The target is the flagellar secretion chaperone FliS from Actinomycetota, or possibly one domain of it.

Target sequence: MSSYAAPRAARDAYRDNAVLTASPAGLVVMLYDGIGRFLRQAAAAMEDGDRATASARMQRAEAIISELQVTLDHERGGEISGRLAEIYGFWRRHLDAARVEQDPTKLRHVISQAAELRGAFAAISG

Starting binder sequence: MLKEFDFDDLFDFNNDEFDEFFQELVKFLADSNFNKAEKSEEVGKYFRIKDLKDIAEYFINKDFFFDDDFDEELEEELK

In silico complex, binder last:
């Protein structure tokens, strides 16, 4: 086996342990951090005129948002899950508009909201 | 209690109305009187926990978050 396979296996083991031990709120925090990072990268790319990079980074954030939305438990979560679904829907539509318009301010709006929700969930996860 | 909102038009919410809706949820989550364990169980109601772990493992682990420089960065640290 090549040498880079061993570093990948070690990194996978560290990531798997963090996910295995994280609380539900901690998992949500980790996913929101990913959304924030990718959208910051996309906003920087837009400011540089690099549409291809902006689109690729936005696609990664949109994938996370879409999976969060489909993971919601509306039966047990009720109104709160419904409100989260509306927020994720708003984020996706806002990102679609940002892509068409190449408007980094719409990305920063979503980044700010993700950071606020992340903060609320982080306080829960401790 | 959360304020009830009318969401008939999903295409382009008034930003002020959506910001109020958003802030109300954030305040509710932040202002909960529950201890840490009760809050964690409450979040477990909002998401299907098994599915949440599956997507976190997929996205956080490597192929999505760190695929473009994952192996090269780790190799440099191990040299």
């Amino acid at each position: 086996m090549s040498s880079y396979a061993a570093p990948r296996a070690a990194r996978d083991a560290y990531r798997d342990n963090a996910v295995l031990t994280a609380s539900p709120a901690g998992l949500v925090v980790m996913l929101y951090d990913g959304i924030g990072r990718f959208l910051r990268q996309a906003a920087a790319a837009m400011e540089d005129g690099d549409r291809a990079t902006a689109s690729a980074r936005m696609q990664r954030a949109e994938a996370i948002i879409s999976e969060l939305q489909v993971t919601l438990d509306h039966e047990r979560g009720g109104e709160i899950s419904g409100r989260l679904a509306e927020i994720y829907g708003f984020w996706r539509r806002h990102l679609d508009a940002a892509r068409v318009e190449q408007d980094p301010t719409k990305l920063r709006h979503v980044i700010s909201q993700a950071a606020e929700l992340r903060g609320a969930f982080a306080a829960i996860s401790g | 209690m959360l304020k009830e909102f009318d969401f008939d038009d999903l295409f382009d919410f008034n930003n002020d109305e959506f910001d109020e809706f958003f802030q109300e949820l954030v305040k509710f989550l932040a202002d909960s009187n529950f201890n840490k364990a009760e809050k964690s169980e409450e979040v477990g109601k909002y998401f299907r926990i098994k599915d949440l772990k599956d997507i976190a493992e997929y996205f956080i682990n490597k192929d999505f978050f760190f695929d473009d420089d994952f192996d090269e960065e780790l190799e440099e640290e191990l040299k």

All structures and binding changes here are a computer model's predictions, not measurements.

What verdict would you give K53R + D63G + D68P for predicted binding against the baseline, the best design so far? Neutral; it is about flat. In binder helix 3, Arg53 keeps lysine's packing on target Leu27 and adds hydrogen bonds to the backbone of target Val19 and Ala22. In the following loop, Gly63 makes little contact and Pro68 gives up a salt bridge to target Arg57. Gains and losses may cancel, and the starting design remains the baseline.

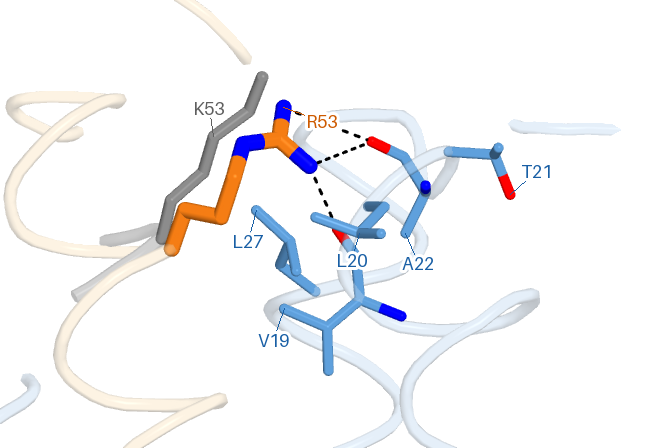
K53R is shown with target Val19, Ala22 and Leu27, the old side chain in gray, the new one in orange and the target's residues in blue. In every panel, a dashed line is a polar contact in that particular model; the text follows the consensus of the predictions, so the two can differ.

Is the F70E mutant predicted to bind less well than the baseline? No, about as well. Neither phenylalanine nor glutamate at this binder loop position holds a steady contact with the target, which probably explains why such a drastic change of chemistry matters so little. The baseline stays.

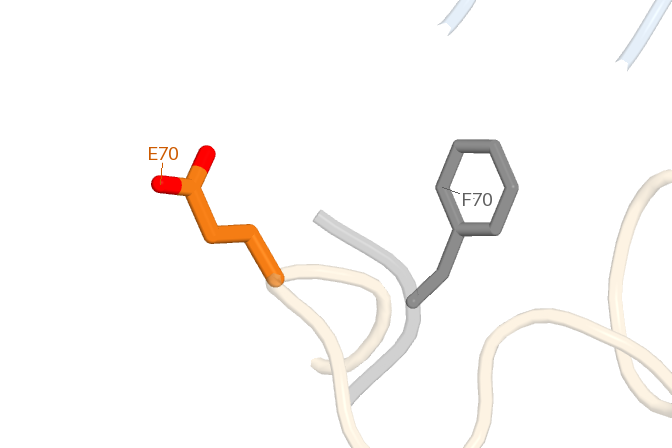
F70E is shown with the old binder laid onto the new pose and no target residue near enough to draw.

Is L10F + F47K + I49Y predicted to be better, worse or a tie? Far worse, so it is dropped. In the baseline, the binder's loop residue Leu10 rests on target Glu86, and Ile49 in helix 3 on target Pro24. Binder Phe47, in the loop before that helix, sits against target Val28, Thr71, Leu72 and Leu84. The mutant cannot be placed reliably. Charged lysine in that largely hydrophobic site is a plausible cause, though the swaps are not separated.

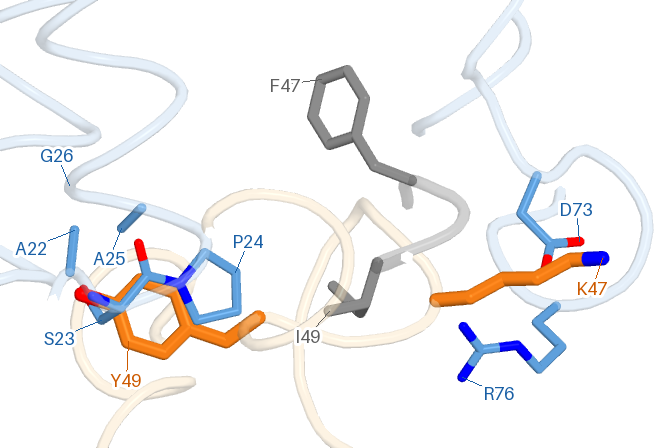
F47K and I49Y are shown near target Pro24, Ala25, Asp73 and Arg76, with the mutant laid onto the earlier design's pose.

Is any binding penalty predicted from F21Y? None to speak of, and no bonus either. Phe21 in binder helix 1 lies against target Arg83, Glu86 and Ile87. Tyrosine adds a hydrogen bond to Glu86 but leaves Ile87, and the binder's N-terminus loses its hold on Arg83. The site seems to accept either ring, and the baseline keeps phenylalanine.

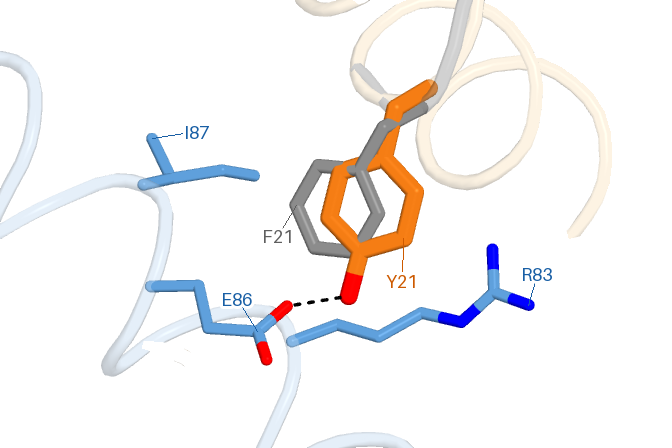
F21Y is shown with target Arg83, Glu86 and Ile87.

How would you judge G44K + E57R + F65I for predicted binding? Neutral, leaving the baseline unchanged. In binder helix 2, Lys44 trades glycine's backbone hydrogen bond with target Arg76 for packing on target Pro24. Position 57 in helix 3 only grazes the target with either charge. In the loop beyond, Ile65 loses phenylalanine's packing on target Gly34, Phe38 and Ile64, which suggests that this ring is dispensable.

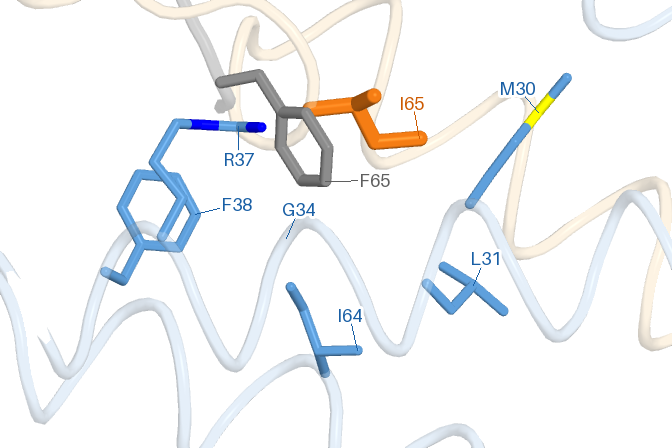
F65I is shown with target Leu31, Gly34, Arg37, Phe38 and Ile64.

Is L2E + K62R + E75V expected to bind less well than the baseline? No, roughly as well, and it is not adopted. At the binder's N-terminus, Glu2 gives up leucine's contacts with target Glu79 and Arg83. Arg62 in helix 3 leaves target Asp12 and approaches the like-charged target Arg11, while position 75 in helix 4 has no steady partner before or after. These peripheral contacts apparently count for little.

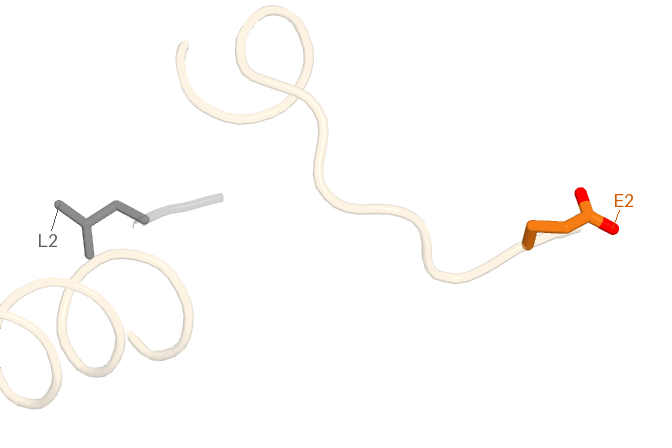
L2E is shown with the old binder laid onto the new pose and no target residue within drawing range.

Which tag fits the prediction for S40N + A56I + N61D: better, worse or tie? Better, and all three swaps enter the baseline. In binder helix 2, Asn40 packs on target Pro24 and Ile124, which serine only brushed. In helix 3, Ile56 extends alanine's contact with target Leu27 to Leu31, and Asp61 replaces a hydrogen bond to target Asp16 with a salt bridge to target Arg15. Fuller packing and paired charges could both help, but no single swap can be credited.

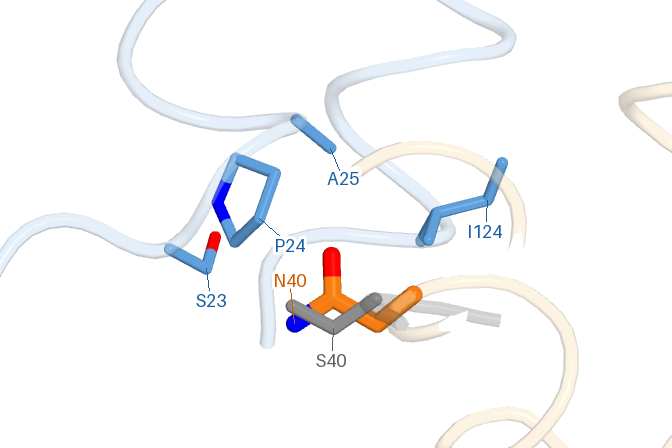
S40N is shown with target Ser23, Pro24, Ala25 and Ile124.

Does F18I + F22I + E75L carry a predicted binding penalty? No, it brings a bonus and becomes the baseline. In binder helix 1, Ile18 keeps target Ile87 and Phe90 but leaves Gln113, while Ile22 retains Ile87, Gln113, Glu116 and Leu117. Leu75 in helix 4 finds target Ala6, where glutamate had no steady partner. Binder Asp12 also gains a salt bridge to target Arg93. Smaller hydrophobic side chains may let helix 1 settle differently, though each swap's share is unknown.

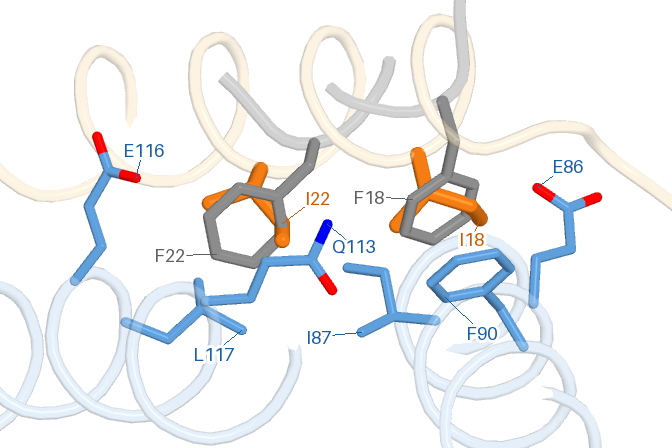
F18I and F22I are shown with target Ile87, Phe90, Gln113, Glu116 and Leu117.

What is your verdict on N15E + Y46R + D63E? Strongly unfavourable; predicted binding falls a long way, and the baseline stands. Glu15 in binder helix 1 loses asparagine's hydrogen bonds to target His109 and Gln113. In helix 2, Arg46 keeps the backbone pairing with target Asp73 but loses tyrosine's packing on target Leu84. Loop position 63 had little contact to lose. Either the missing hydrogen bonds or a charge replacing the ring could be responsible.

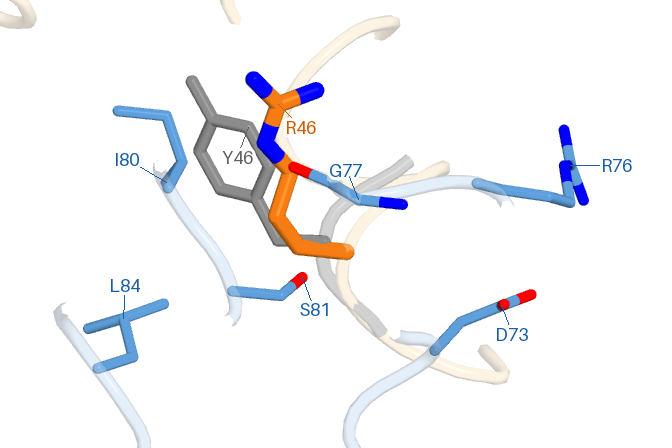
Y46R is shown with target Asp73, Gly77, Ile80, Ser81 and Leu84.

Is the V43Y mutant predicted to bind less well than the baseline? Yes, less well, so valine stays. Val43 in binder helix 2 nestles among target Pro24, Ala25 and Phe121. Tyrosine leaves Pro24, reaches Ile124 and hydrogen-bonds to the backbone of Ala120, while helix 1 loses contacts with target Glu86, His109 and Glu116. The ring may be too bulky for this spot, shifting the binder despite the new bond.

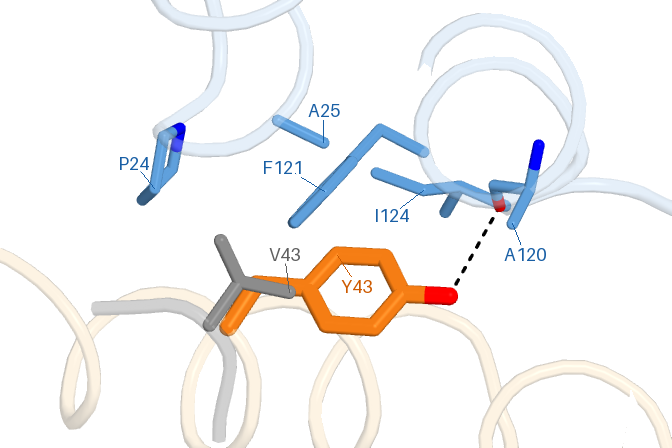
V43Y is shown with target Pro24, Ala25, Ala120, Phe121 and Ile124.

Would you tag F21D + N40K + L74D as better, worse or a tie? Worse in the model, and it is set aside. Binder Asp21 puts a negative charge beside target Glu86, where a ring used to lie. Binder Lys40 still touches target Ile124 but loses asparagine's hydrogen bonds to target Ser23 and the backbone of Ala25 and Ile124. Asp74 in helix 4 gives up leucine's packing on target Ala10 and Tyr14. Any of these could contribute.

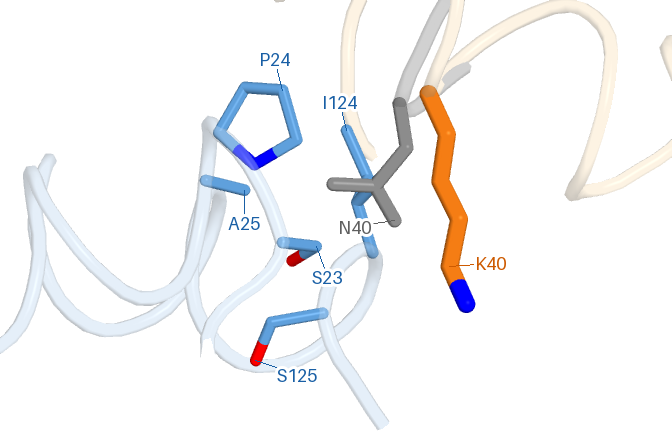
N40K is shown with target Ser23, Pro24, Ala25 and Ile124.

Is there a predicted binding penalty from Y46N + L52W + D71E? Yes, a large one, and none of the swaps is kept. Binder Asn46 preserves the backbone pairing with target Asp73 but, like arginine, misses target Leu84. Trp52 in helix 3 spreads beyond leucine's partners, target Leu31 and Thr71, onto Leu27, Val28 and Leu68. Glu71 in helix 4 loses a salt bridge to target Arg11. Losing the ring at 46 is again a suspect, though crowding at 52 may also matter.

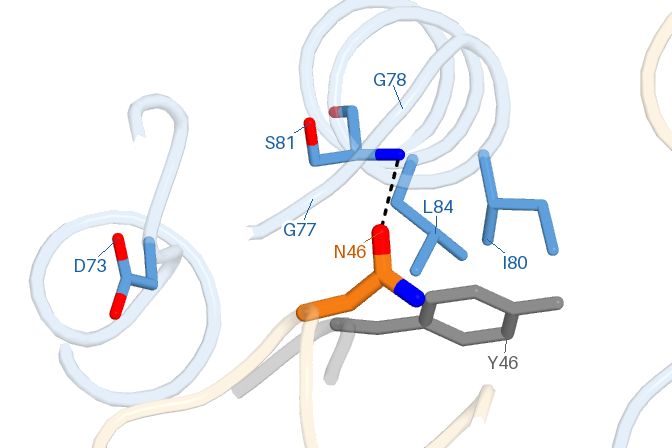
Y46N is shown with target Asp73, Gly77, Ile80, Ser81 and Leu84.

What verdict does G44L earn for predicted binding? Very unfavourable, so glycine stays. Binder Leu44 packs on target Pro24 and loses the backbone hydrogen bond to target Arg76. More distant binder contacts with target Arg93 and Glu116 also disappear. Yet lysine made the same local trade in a mutant that tied, on an earlier baseline and with other swaps, so that trade alone does not explain the drop.

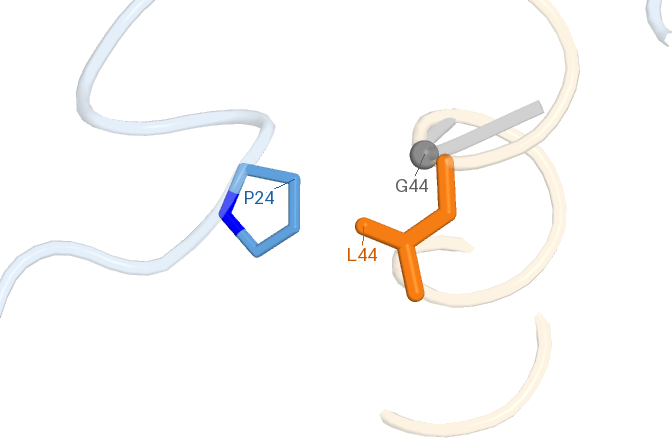
G44L is shown with target Pro24.

Should L25I + F65I + F66I be expected to bind less well than the baseline? No, about equally well, and the baseline holds. Ile25 in binder helix 1 keeps leucine's packing on target Ile80, Leu84 and Leu117 and adds Arg83, as suits a conservative hydrophobic swap. In the binder's loop, Ile65 leaves target Gly34 and Ile64, and Ile66 leaves Arg11 and Tyr14. These loop rings again appear to contribute little.

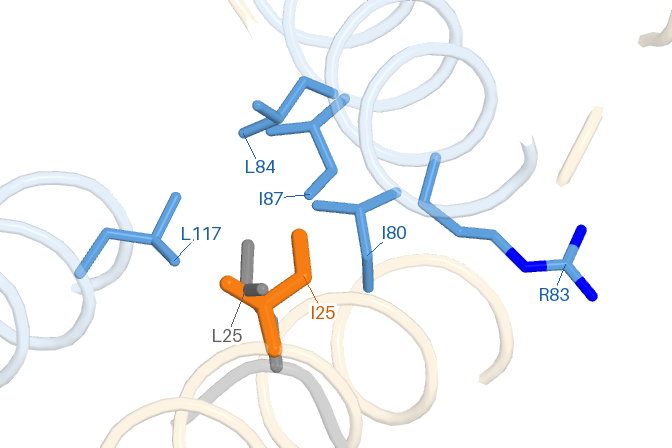
L25I is shown with target Ile80, Arg83, Leu84, Ile87 and Leu117.

Is the prediction for F47R better, worse or a tie? Far worse, so phenylalanine is retained. In this baseline, binder Phe47 sits among target Val28, Leu68, Leu72 and Leu84, and with arginine the model finds no dependable pose. This single swap supports the earlier suspicion about lysine: a positive charge is probably too costly to bury among these hydrophobic side chains.

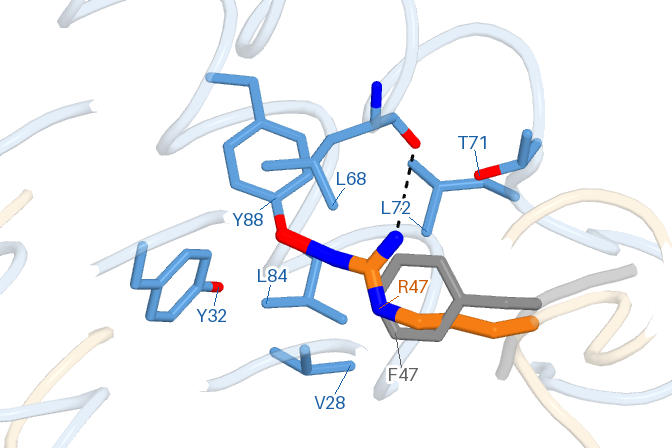
F47R is shown with target Val28, Leu68, Leu72 and Leu84.

Does the model assign any binding penalty to V43N? Yes, a heavy one, and the swap is discarded. Binder Val43 meets the nonpolar target residues Pro24, Ala25 and Phe121, whereas the asparagine mutant has no trustworthy pose. Asparagine is close to valine in size, so polarity is the likely problem. Together with the tyrosine result, this suggests a site that prefers something both compact and hydrophobic.

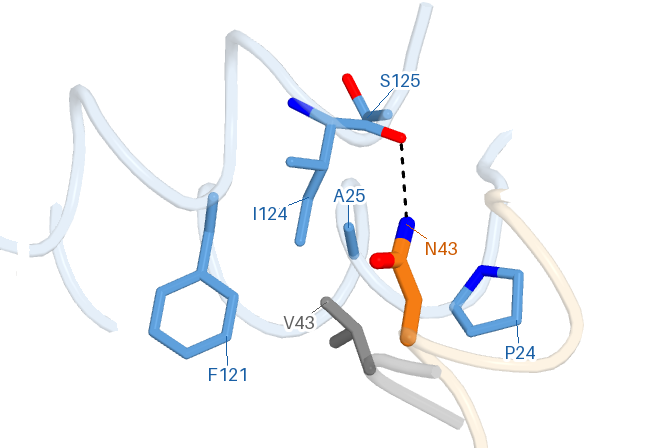
V43N is shown with target Pro24, Ala25, Phe121 and Ile124.

How would you rate F13S + I18K + F21I for predicted binding? Unfavourable; it goes down, and the baseline is unchanged. In the binder's first loop, Ser13 loses phenylalanine's contact with target Glu86. In helix 1, Lys18 keeps target Phe90 but leaves Ile87, and Ile21 holds none of the ring's contacts with Arg83, Glu86 and Ile87. Thinner coverage of this patch probably hurts, though the blame cannot be divided.

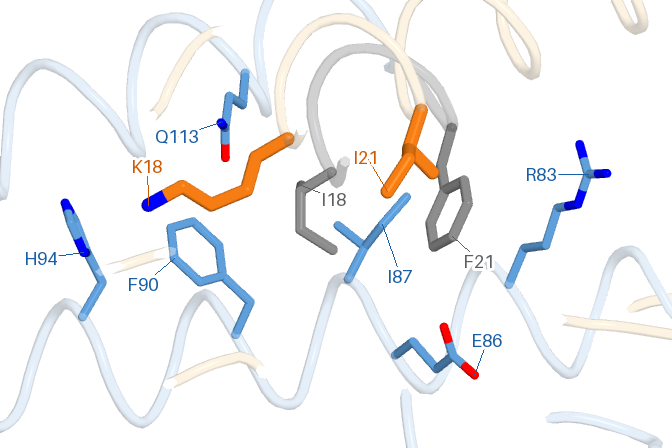
I18K and F21I are shown with target Arg83, Glu86, Ile87 and Phe90.

Is the Y46W mutant predicted to bind less well than the baseline? No, it is predicted to bind better and becomes the baseline. Binder Trp46 keeps tyrosine's backbone hydrogen bonds with target Asp73 and Ser81 and its packing on Ile80 and Leu84, and also reaches target Phe121. The larger ring probably fills this hydrophobic site more fully, consistent with the poor showing of mutants carrying arginine or asparagine here.

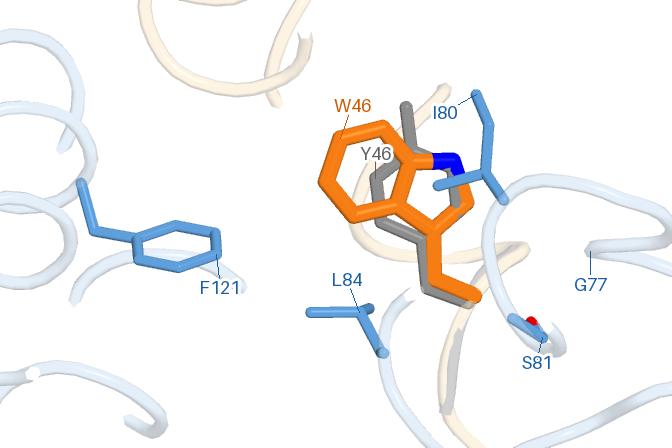
Y46W is shown with target Ile80, Ser81, Leu84 and Phe121.

The best design overall carries F18I + F22I + S40N + Y46W + A56I + N61D + E75L. It is predicted to bind far better than the starting design, with a confidently modelled interface.

Final binder sequence: MLKEFDFDDLFDFNNDEIDEFIQELVKFLADSNFNKAEKNEEVGKWFRIKDLKDIIEYFIDKDFFFDDDFDEELLEELK

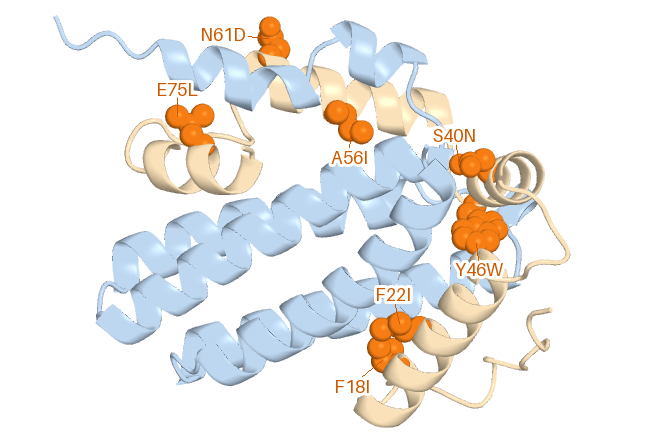
The whole final complex is shown with the target in pale blue, the binder in pale orange and the side chains that differ from the start as orange spheres.

For this target, the predictions most clearly favor well-fitted hydrophobic side chains at binder positions 43, 46 and 47. Position 43 suits compact valine against target Pro24 and Phe121, position 46 a large aromatic against Ile80, Leu84 and Phe121, and position 47 phenylalanine among Val28, Leu68, Leu72 and Leu84. Glycine is the safest choice at 44, within a binder stretch whose backbone hydrogen-bonds to target Thr71, Asp73, Arg76 and Gly77.

On evidence mostly from combined swaps, the predictions also favor isoleucine at binder positions 18 and 22 against target Ile87, an aromatic at 21, and leucine or isoleucine at 25. Asparagine at 40 supplies hydrogen bonds around target Ala25 and Ile124, and isoleucine at 56 covers target Leu27 and Leu31. The binder's N-terminus and loop positions 65, 66 and 70 appear tolerant.

The predictions argue against a positive charge at binder position 47, a polar or bulky residue at 43 and leucine at 44. Less certainly, they disfavor removing the ring at 21 or 46, or placing an acid beside target Glu86.